Biochemist: This site mixes charged side chains, polar amides and small alanines across helices and loops. How does an antibody grip such a surface while compensating the polar groups it takes out of water? The target is 5-carboxymethyl-2-hydroxymuconate isomerase from Limnohabitans.

Its sequence is: MPHLIIQYTAQLDAETDMGELCQTLSDTMLAAKHPDGQAVFPIGATRVLAFATTHAVIADGSGDYAYVYLNFRVAKGRTPEMIAQVGQSLLTATQAHFAEVFAQRPIGITLQIDEGHEVFNAVHNNLHPLFNKP

The starting antibody Fv is: VH: QVQLVQSGAEVKKPGSSVKVSCKASGGTYDNYVDSWVRQAPGQGLEYLGWISREYDVAKYNEKFKGRVTITADKSTSTAYMELSSLRSEDTAVYYCARIVLIEEEGDAEFYWGQGTMVTVSS VL: DVVMTQSPLSLPVTLGQPASISCRSSQSVVTPNGYNRLYWFQQRPGQSPRRLIYKASNRASGVPDRFSGSGSGTDFTLKISRVEAEDVGVYYCMQNLRFPRTFGQGTKLEIK

Computed backbone of the complex, before any changes:
Amino acid sequence: MPHLIIQYTAQLDAETDMGELCQTLSDTMLAAKHPDGQAVFPIGATRVLAFATTHAVIADGSGDYAYVYLNFRVAKGRTPEMIAQVGQSLLTATQAHFAEVFAQRPIGITLQIDEGHEVFNAVHNNLHPLFNKP
Amino acid sequence: QVQLVQSGAEVKKPGSSVKVSCKASGGTYDNYVDSWVRQAPGQGLEYLGWISREYDVAKYNEKFKGRVTITADKSTSTAYMELSSLRSEDTAVYYCARIVLIEEEGDAEFYWGQGTMVTVSS
Amino acid sequence: DVVMTQSPLSLPVTLGQPASISCRSSQSVVTPNGYNRLYWFQQRPGQSPRRLIYKASNRASGVPDRFSGSGSGTDFTLKISRVEAEDVGVYYCMQNLRFPRTFGQGTKLEIK
Repeated sequence: MPHLIIQYTAQLDAETDMGELCQTLSDTMLAAKHPDGQAVFPIGATRVLAFATTHAVIADGSGDYAYVYLNFRVAKGRTPEMIAQVGQSLLTATQAHFAEVFAQRPIGITLQIDEGHEVFNAVHNNLHPLFNKP
Repeated sequence: QVQLVQSGAEVKKPGSSVKVSCKASGGTYDNYVDSWVRQAPGQGLEYLGWISREYDVAKYNEKFKGRVTITADKSTSTAYMELSSLRSEDTAVYYCARIVLIEEEGDAEFYWGQGTMVTVSS
Repeated sequence: DVVMTQSPLSLPVTLGQPASISCRSSQSVVTPNGYNRLYWFQQRPGQSPRRLIYKASNRASGVPDRFSGSGSGTDFTLKISRVEAEDVGVYYCMQNLRFPRTFGQGTKLEIK
């Protein structure tokens, strides 16, 4: 279940388009292919959700610091090599999105990929059938 | 400190295009963008856009979208700004500026080129 | 776009006297955590712009202490405590919070 959560300091909504980032990262996830050309992630299960912080202190709080924390949760069953390739693609897309911001202000970016080990996992949606094609 | 040297003055006819170069020397910065600003005679400064050479991404002021293209050549340390469908109101001095974070300030410094006069007349 | 409005547009000053330039933005240029993304630039005749002030009130390296900036939100001021001949030129405020970066119209400082 490819689920990307982005938590970011609120001033970034003025400095860049976080909605555009979400679309770019979704496109990056959907473009991922196995060596045989099959999609790595099913369209109907893919989501990118971004949340601006209401309150934040970055580092020691002494300056105007920004931060972006990206946590990508994936199901088990993909090779470590595939996960690393996806991680690098997501990181590169994120760096490109923030290129101007990085050039003009202090900002940190952390991308982590977690492989799910759920004790309980249930899915109830009518999204997936929209993308189940022959 | 980085030095930016721009190509020489140009005289162009309406409807044509101009491409201004901006070559960087000196100074080494981990992260920067190269930007373009223009100044019409007797008027203020107007921001055109920027390029990140490292990530090959550019962004343009919507006012100029469709007419401005900003590119960079990593092998020559040169950025370019091309403006098409020129009009008389595009007559201006065009500046490149490298934007770099100054760690001590936590803010951006601007290293400017000398400017390139572009005159559009028939 | 954020519109930046300067006043006065022309500022004749006697040597050694103070000068004051106002800059107003059409919307706030302060971050949620209280930092003003407001710059002042000086452009001497025939030269490229030079950064004087960042974050509304901090002098850039090498800028004489006779220059000071103040203000917050939408209303900002650049002051020169004692004008010198080398201060002749055009002064611009610029906001750097929202793309595209936008400049004020400029204030031309001249010696009477």

Structural biologist: All structures and binding effects here are predictions, and experiments might show something different. H: and L: mark the binder's heavy and light chains, unprefixed residues are the target's, and numbering is sequential along each chain. Each design is compared with the parent sequence, the best so far.

Biochemist: What does the swap H:V33M in CDR-H1 do?

Structural biologist: It is predicted to diminish binding. Valine and methionine both rest against E100 and A103, so the contacts don't explain the loss. Valine stays.

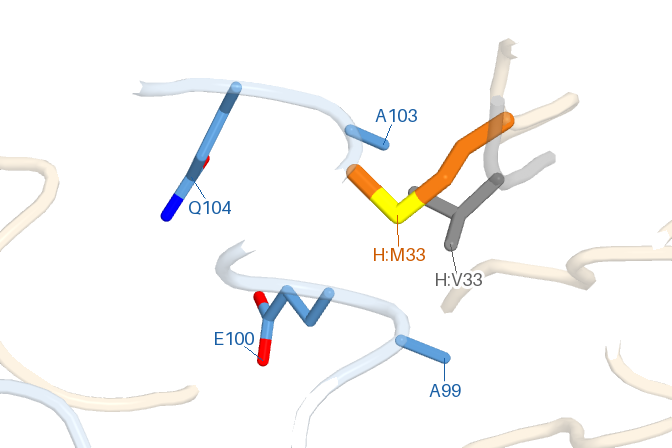
H:V33M near E100 and A103, with the old side chain gray, the new one orange and target residues blue. Each close-up shows one of several predicted models, with close polar atoms joined by dashes; a bond that most other predictions lack is treated as absent in the text.

Biochemist: How about H:L101I/L:Y35I/L:R37S?

Structural biologist: That design is expected to be a weaker binder. In CDR-H3, H:I101 keeps the backbone hydrogen bond to A103. In CDR-L1, L:I35 retains D64 but loses G63, and serine gives up the L:R37 salt bridge to E15. The missing charge pair is a plausible cause, though not isolated.

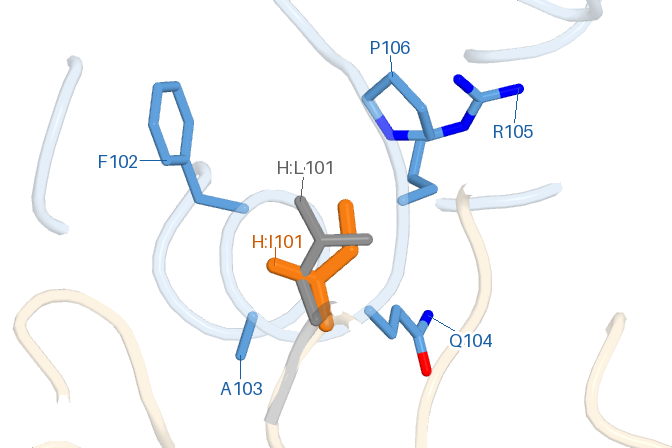
H:L101I beside A103, Q104, R105 and P106.

Biochemist: And H:Y32M/H:L101F/L:L97V?

Structural biologist: It is predicted to be tolerated, without gain, so the parent sequence stands. H:F101 adds packing against A103, which H:32 only grazes either way, while the shorter L:V97 in CDR-L3 largely releases A14. Elsewhere, a hydrogen bond to E100 appears, but one to Q104 and the E15 salt bridge vanish. Gains and losses may cancel.

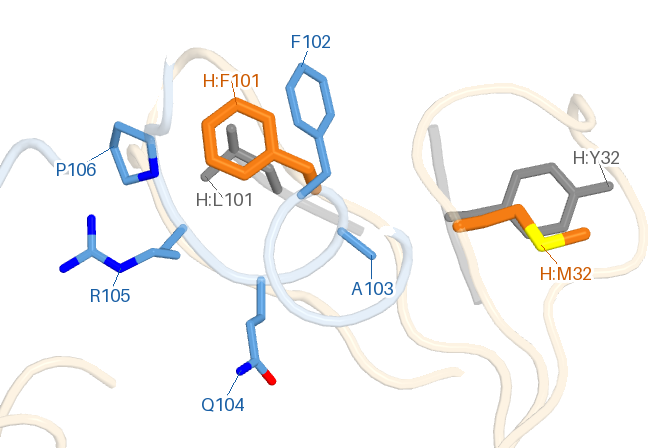
H:Y32M/H:L101F around A103, R105 and P106.

Biochemist: What happens with H:Y55D/L:N33H/L:R37N?

Structural biologist: It is predicted to be severely damaging, and no reliable bound arrangement emerges. In the parent sequence, H:Y55 of CDR-H2 covers helical Q95, A96 and A99, whereas L:N33 only skims the target. Losing that ring and the arginine's charge could both matter.

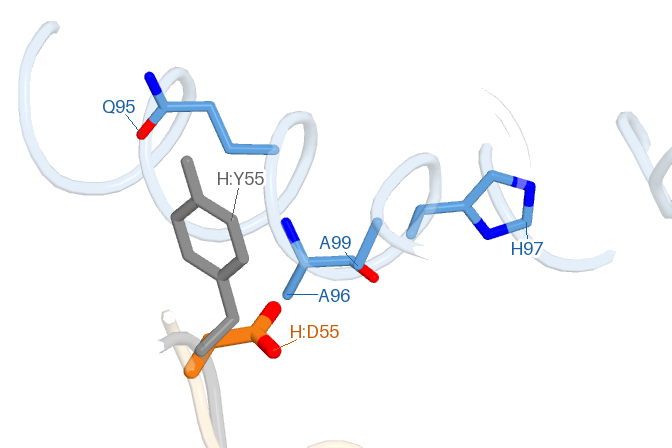
H:Y55D overlaid on the parent pose, near Q95, A96 and A99.

Biochemist: What about H:G106E?

Structural biologist: It is predicted to boost binding. This CDR-H3 glycine hardly reaches P106; glutamate lies against both P106 and Y65 and hydrogen-bonds to Y65. Its methylenes and carboxylate apparently supply packing and a polar partner together. This becomes the parent sequence.

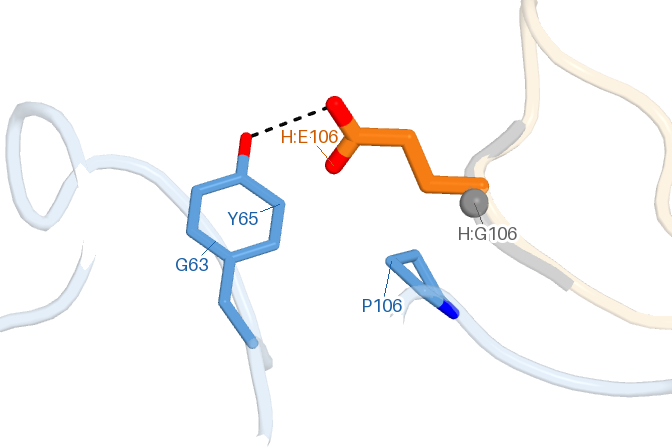
H:G106E with G63, Y65 and P106.

Biochemist: How does H:V100K/L:R37K/L:N96Y fare?

Structural biologist: It is expected to be a much weaker binder, with its placement uncertain. H:V100 makes little contact, but L:R37 now pairs with both E15 and D64, and L:N96 hydrogen-bonds to Q104. Lysine may not reproduce arginine's forked geometry, and tyrosine may crowd Q104.

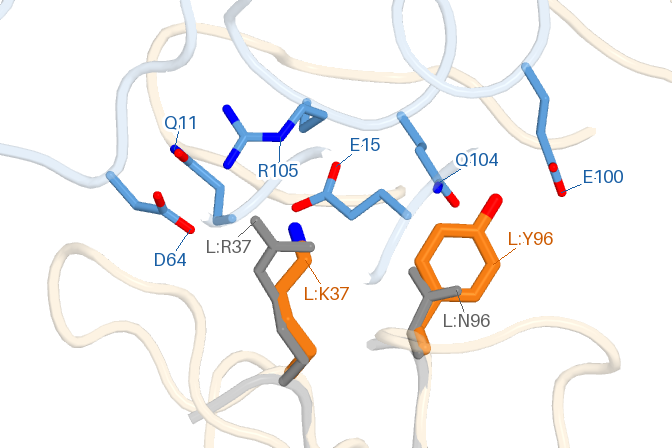
L:R37K/L:N96Y overlaid on the parent pose, near E15, D64 and Q104.

Biochemist: And L:R101H, in CDR-L3?

Structural biologist: That is predicted to leave binding about unchanged. Histidine replaces the E100 salt bridge with a hydrogen bond and still bonds to Q104, while H:Y47 gains a bond to E100. Neutral partners seem able to serve here, but the swap isn't kept.

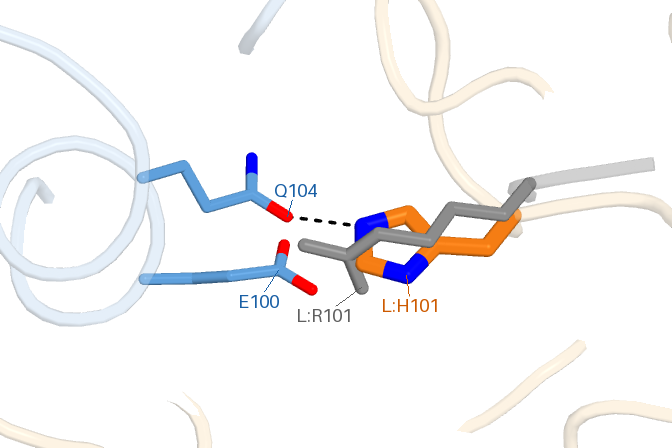
L:R101H with E100 and Q104.

Biochemist: What does H:V33R do?

Structural biologist: It is predicted to diminish binding sharply, leaving no trustworthy pose. Arginine might seem to suit neighboring E100, but together with the methionine result, this suggests the space by E100 and A103 favors something compact.

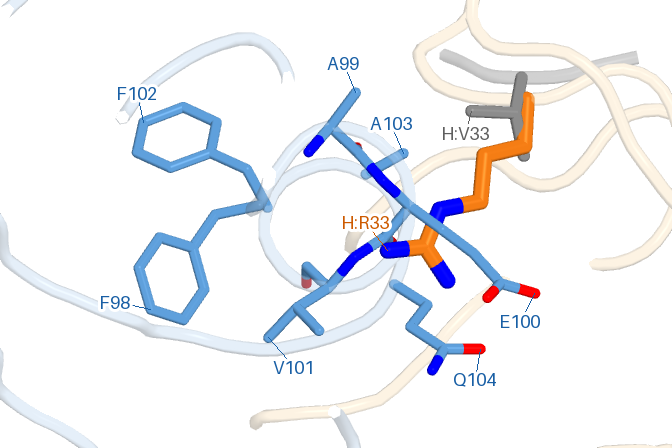
H:V33R overlaid on the parent pose, near A99, E100 and A103.

Biochemist: What about H:W50K/H:A108L/L:R37Y?

Structural biologist: This is predicted to be very damaging, and its new contacts are uncertain. It removes the tryptophan that covers and hydrogen-bonds to E100, enlarges the alanine against Q104, and deletes the charge facing E15 and D64. Any of these could contribute.

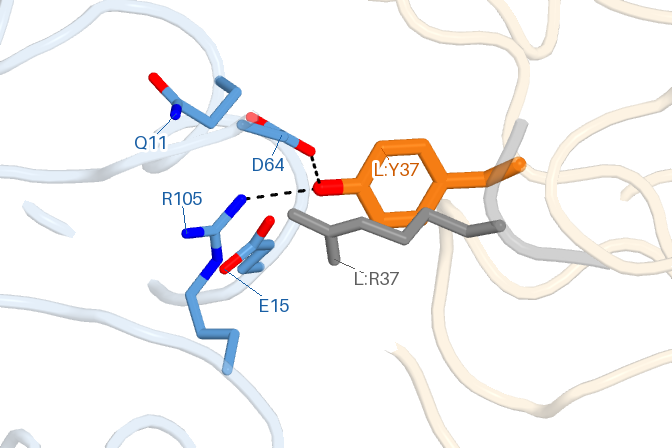
L:R37Y near Q11, E15, D64 and R105.

Biochemist: And H:Y32S/H:Y55L/H:L101W?

Structural biologist: It is expected to be a far weaker binder. H:S32 remains marginal, and H:L55 holds Q95 but loses A96. H:W101 keeps the A103 backbone bond and adds Q104 contact, yet hydrogen bonds from H:A108 to Q104 and L:N33 to D64 disappear. Poorer helix coverage or loops displaced by tryptophan might be responsible.

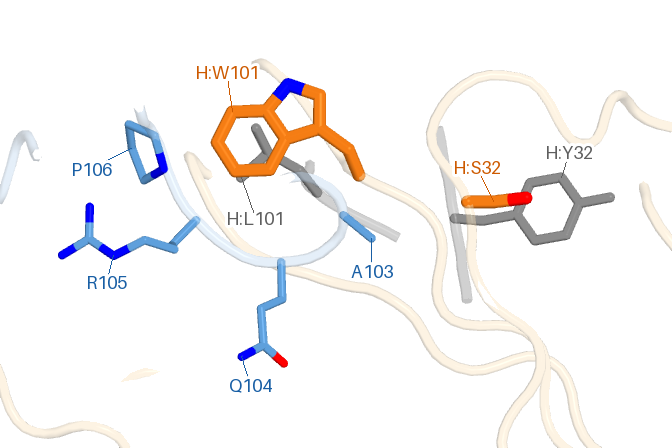
H:Y32S/H:L101W beside A103, Q104, R105 and P106.

Biochemist: What follows from H:N31D/H:Y55E/H:E106G?

Structural biologist: It is predicted to diminish binding greatly, and the complex can't be placed with confidence. Acids replace residues lying against F102, Q95 and A96, where burying charge is probably costly, and the side chain that bonds to Y65 is gone.

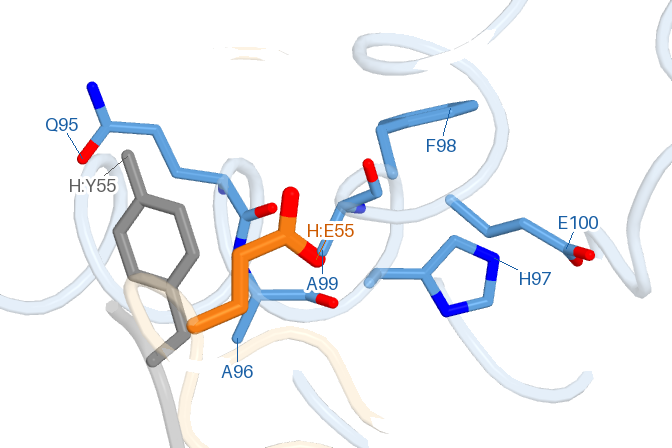
H:Y55E overlaid on the parent pose, near Q95, A96 and A99.

Biochemist: How about H:W50V/H:Y55H/L:N96Y?

Structural biologist: It is predicted to be highly damaging, again without a dependable pose. Valine cannot offer tryptophan's hydrogen bond to E100, histidine has less surface for Q95 and A96, and tyrosine replaces a small amide partner of Q104. Their effects can't be separated.

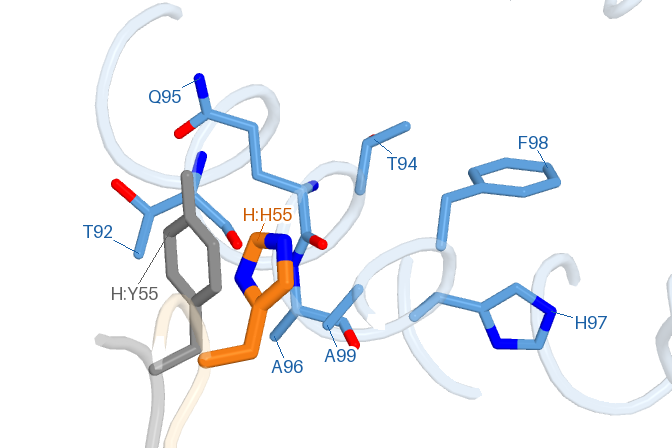
H:Y55H overlaid on the parent pose, near T92, Q95 and A96.

Biochemist: And H:N31Y/H:I99V/H:D107G?

Structural biologist: That is predicted to be advantageous, and all three swaps carry forward. H:Y31 meets F102 as asparagine does, perhaps with a better aromatic fit. H:V99 eases away from Q104, and H:107 only brushes it before and after. H:L101 gains A103 packing but loses P106, and H:A108 loses its backbone bond, so contacts alone don't explain the improvement.

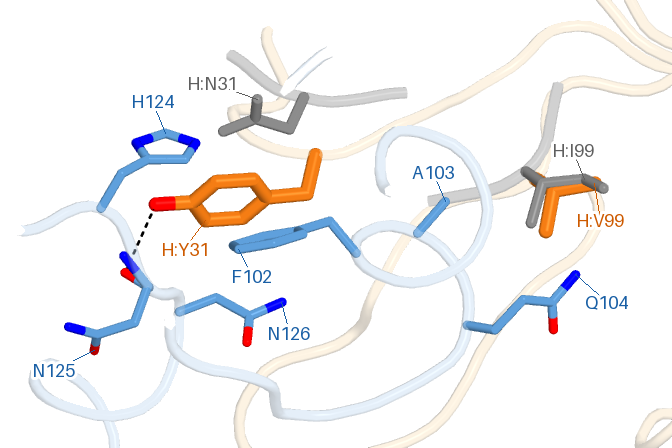
H:N31Y/H:I99V near F102, A103 and Q104, with the old binder overlaid on the new pose.

Biochemist: What does L:Y35D do?

Structural biologist: It is predicted to be tolerated, with no real change, and isn't kept. Aspartate loses G63 and brings negative charge near D64, but L:T31 gains a hydrogen bond to D64 and contact with Q11, possibly compensating. The ring seems dispensable.

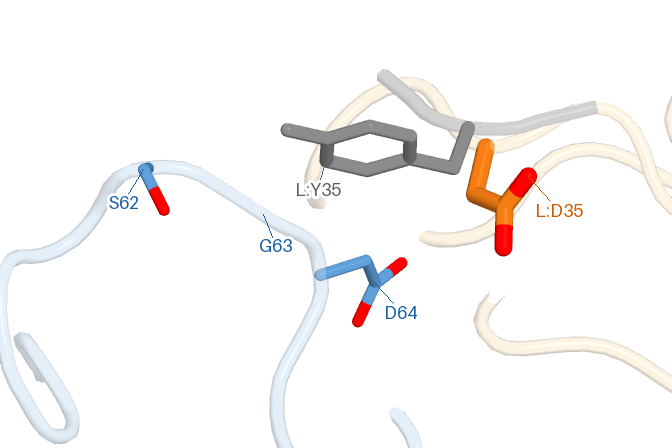
L:Y35D beside S62, G63 and D64.

Biochemist: What about H:Y32L/H:L101F/L:Y35G?

Structural biologist: It is expected to be a stronger binder and becomes the parent sequence. H:F101 keeps the A103 and R105 contacts and reaches P106, while H:L32 stays peripheral. L:G35 largely withdraws from G63 and D64, and L:T31 bonds to D64. Phenylalanine also appears in an earlier neutral design, so it can't take sole credit.

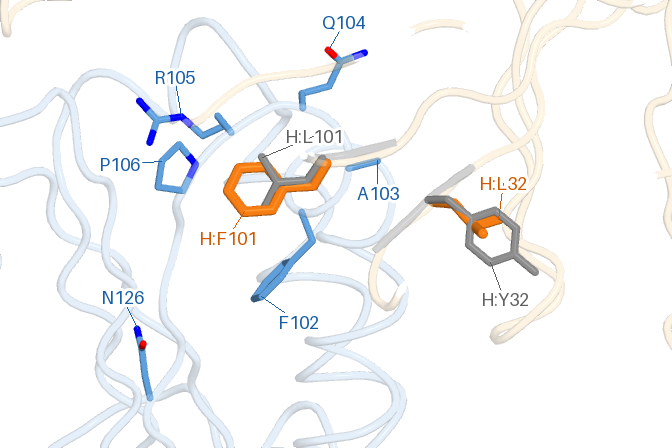
H:Y32L/H:L101F around A103, R105 and P106.

Biochemist: Which design is best overall?

Structural biologist: This one, carrying H:N31Y/H:Y32L/H:I99V/H:L101F/H:G106E/H:D107G/L:Y35G. It is expected to be a much stronger binder than the start, with a confidently modelled interface.

Its sequence is: VH: QVQLVQSGAEVKKPGSSVKVSCKASGGTYDYLVDSWVRQAPGQGLEYLGWISREYDVAKYNEKFKGRVTITADKSTSTAYMELSSLRSEDTAVYYCARVVFIEEEEGAEFYWGQGTMVTVSS VL: DVVMTQSPLSLPVTLGQPASISCRSSQSVVTPNGGNRLYWFQQRPGQSPRRLIYKASNRASGVPDRFSGSGSGTDFTLKISRVEAEDVGVYYCMQNLRFPRTFGQGTKLEIK

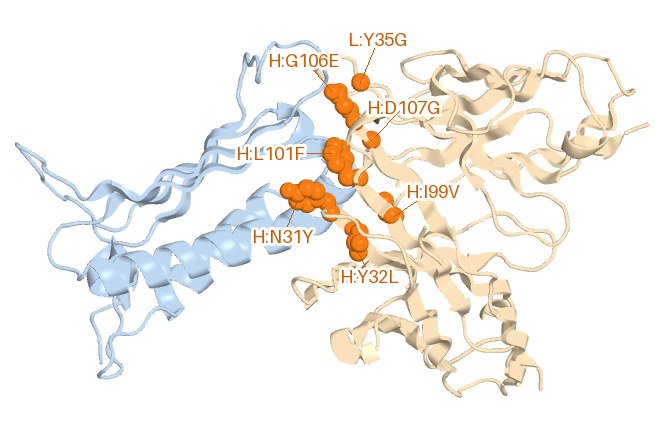
The final complex, with the target pale blue, the binder pale orange and side chains that differ from the start as orange spheres.

Biochemist: So what does this target want from a binder?

Structural biologist: Along the helical stretch from Q95 to A103, the predictions favor aromatics at H:31, H:50 and H:55 and compact valine at H:33. They favor polar partners for E100 and Q104, namely arginine or histidine at L:101 and asparagine at L:96, plus L:R37 facing E15. Toward the loops, they favor H:E106 reaching Y65 and P106, and leucine or phenylalanine at H:101, with its backbone bonded to A103. L:T31 and L:N33 hydrogen-bond to D64, while L:35 needs no ring.

They argue against long side chains at H:33 and, less certainly, against acids at H:55, bulk at L:96 or replacing H:W50 or L:R37. Only the lessons at H:33, H:106, L:35 and L:101 rest on single swaps; the others are inferred from contacts and combined swaps.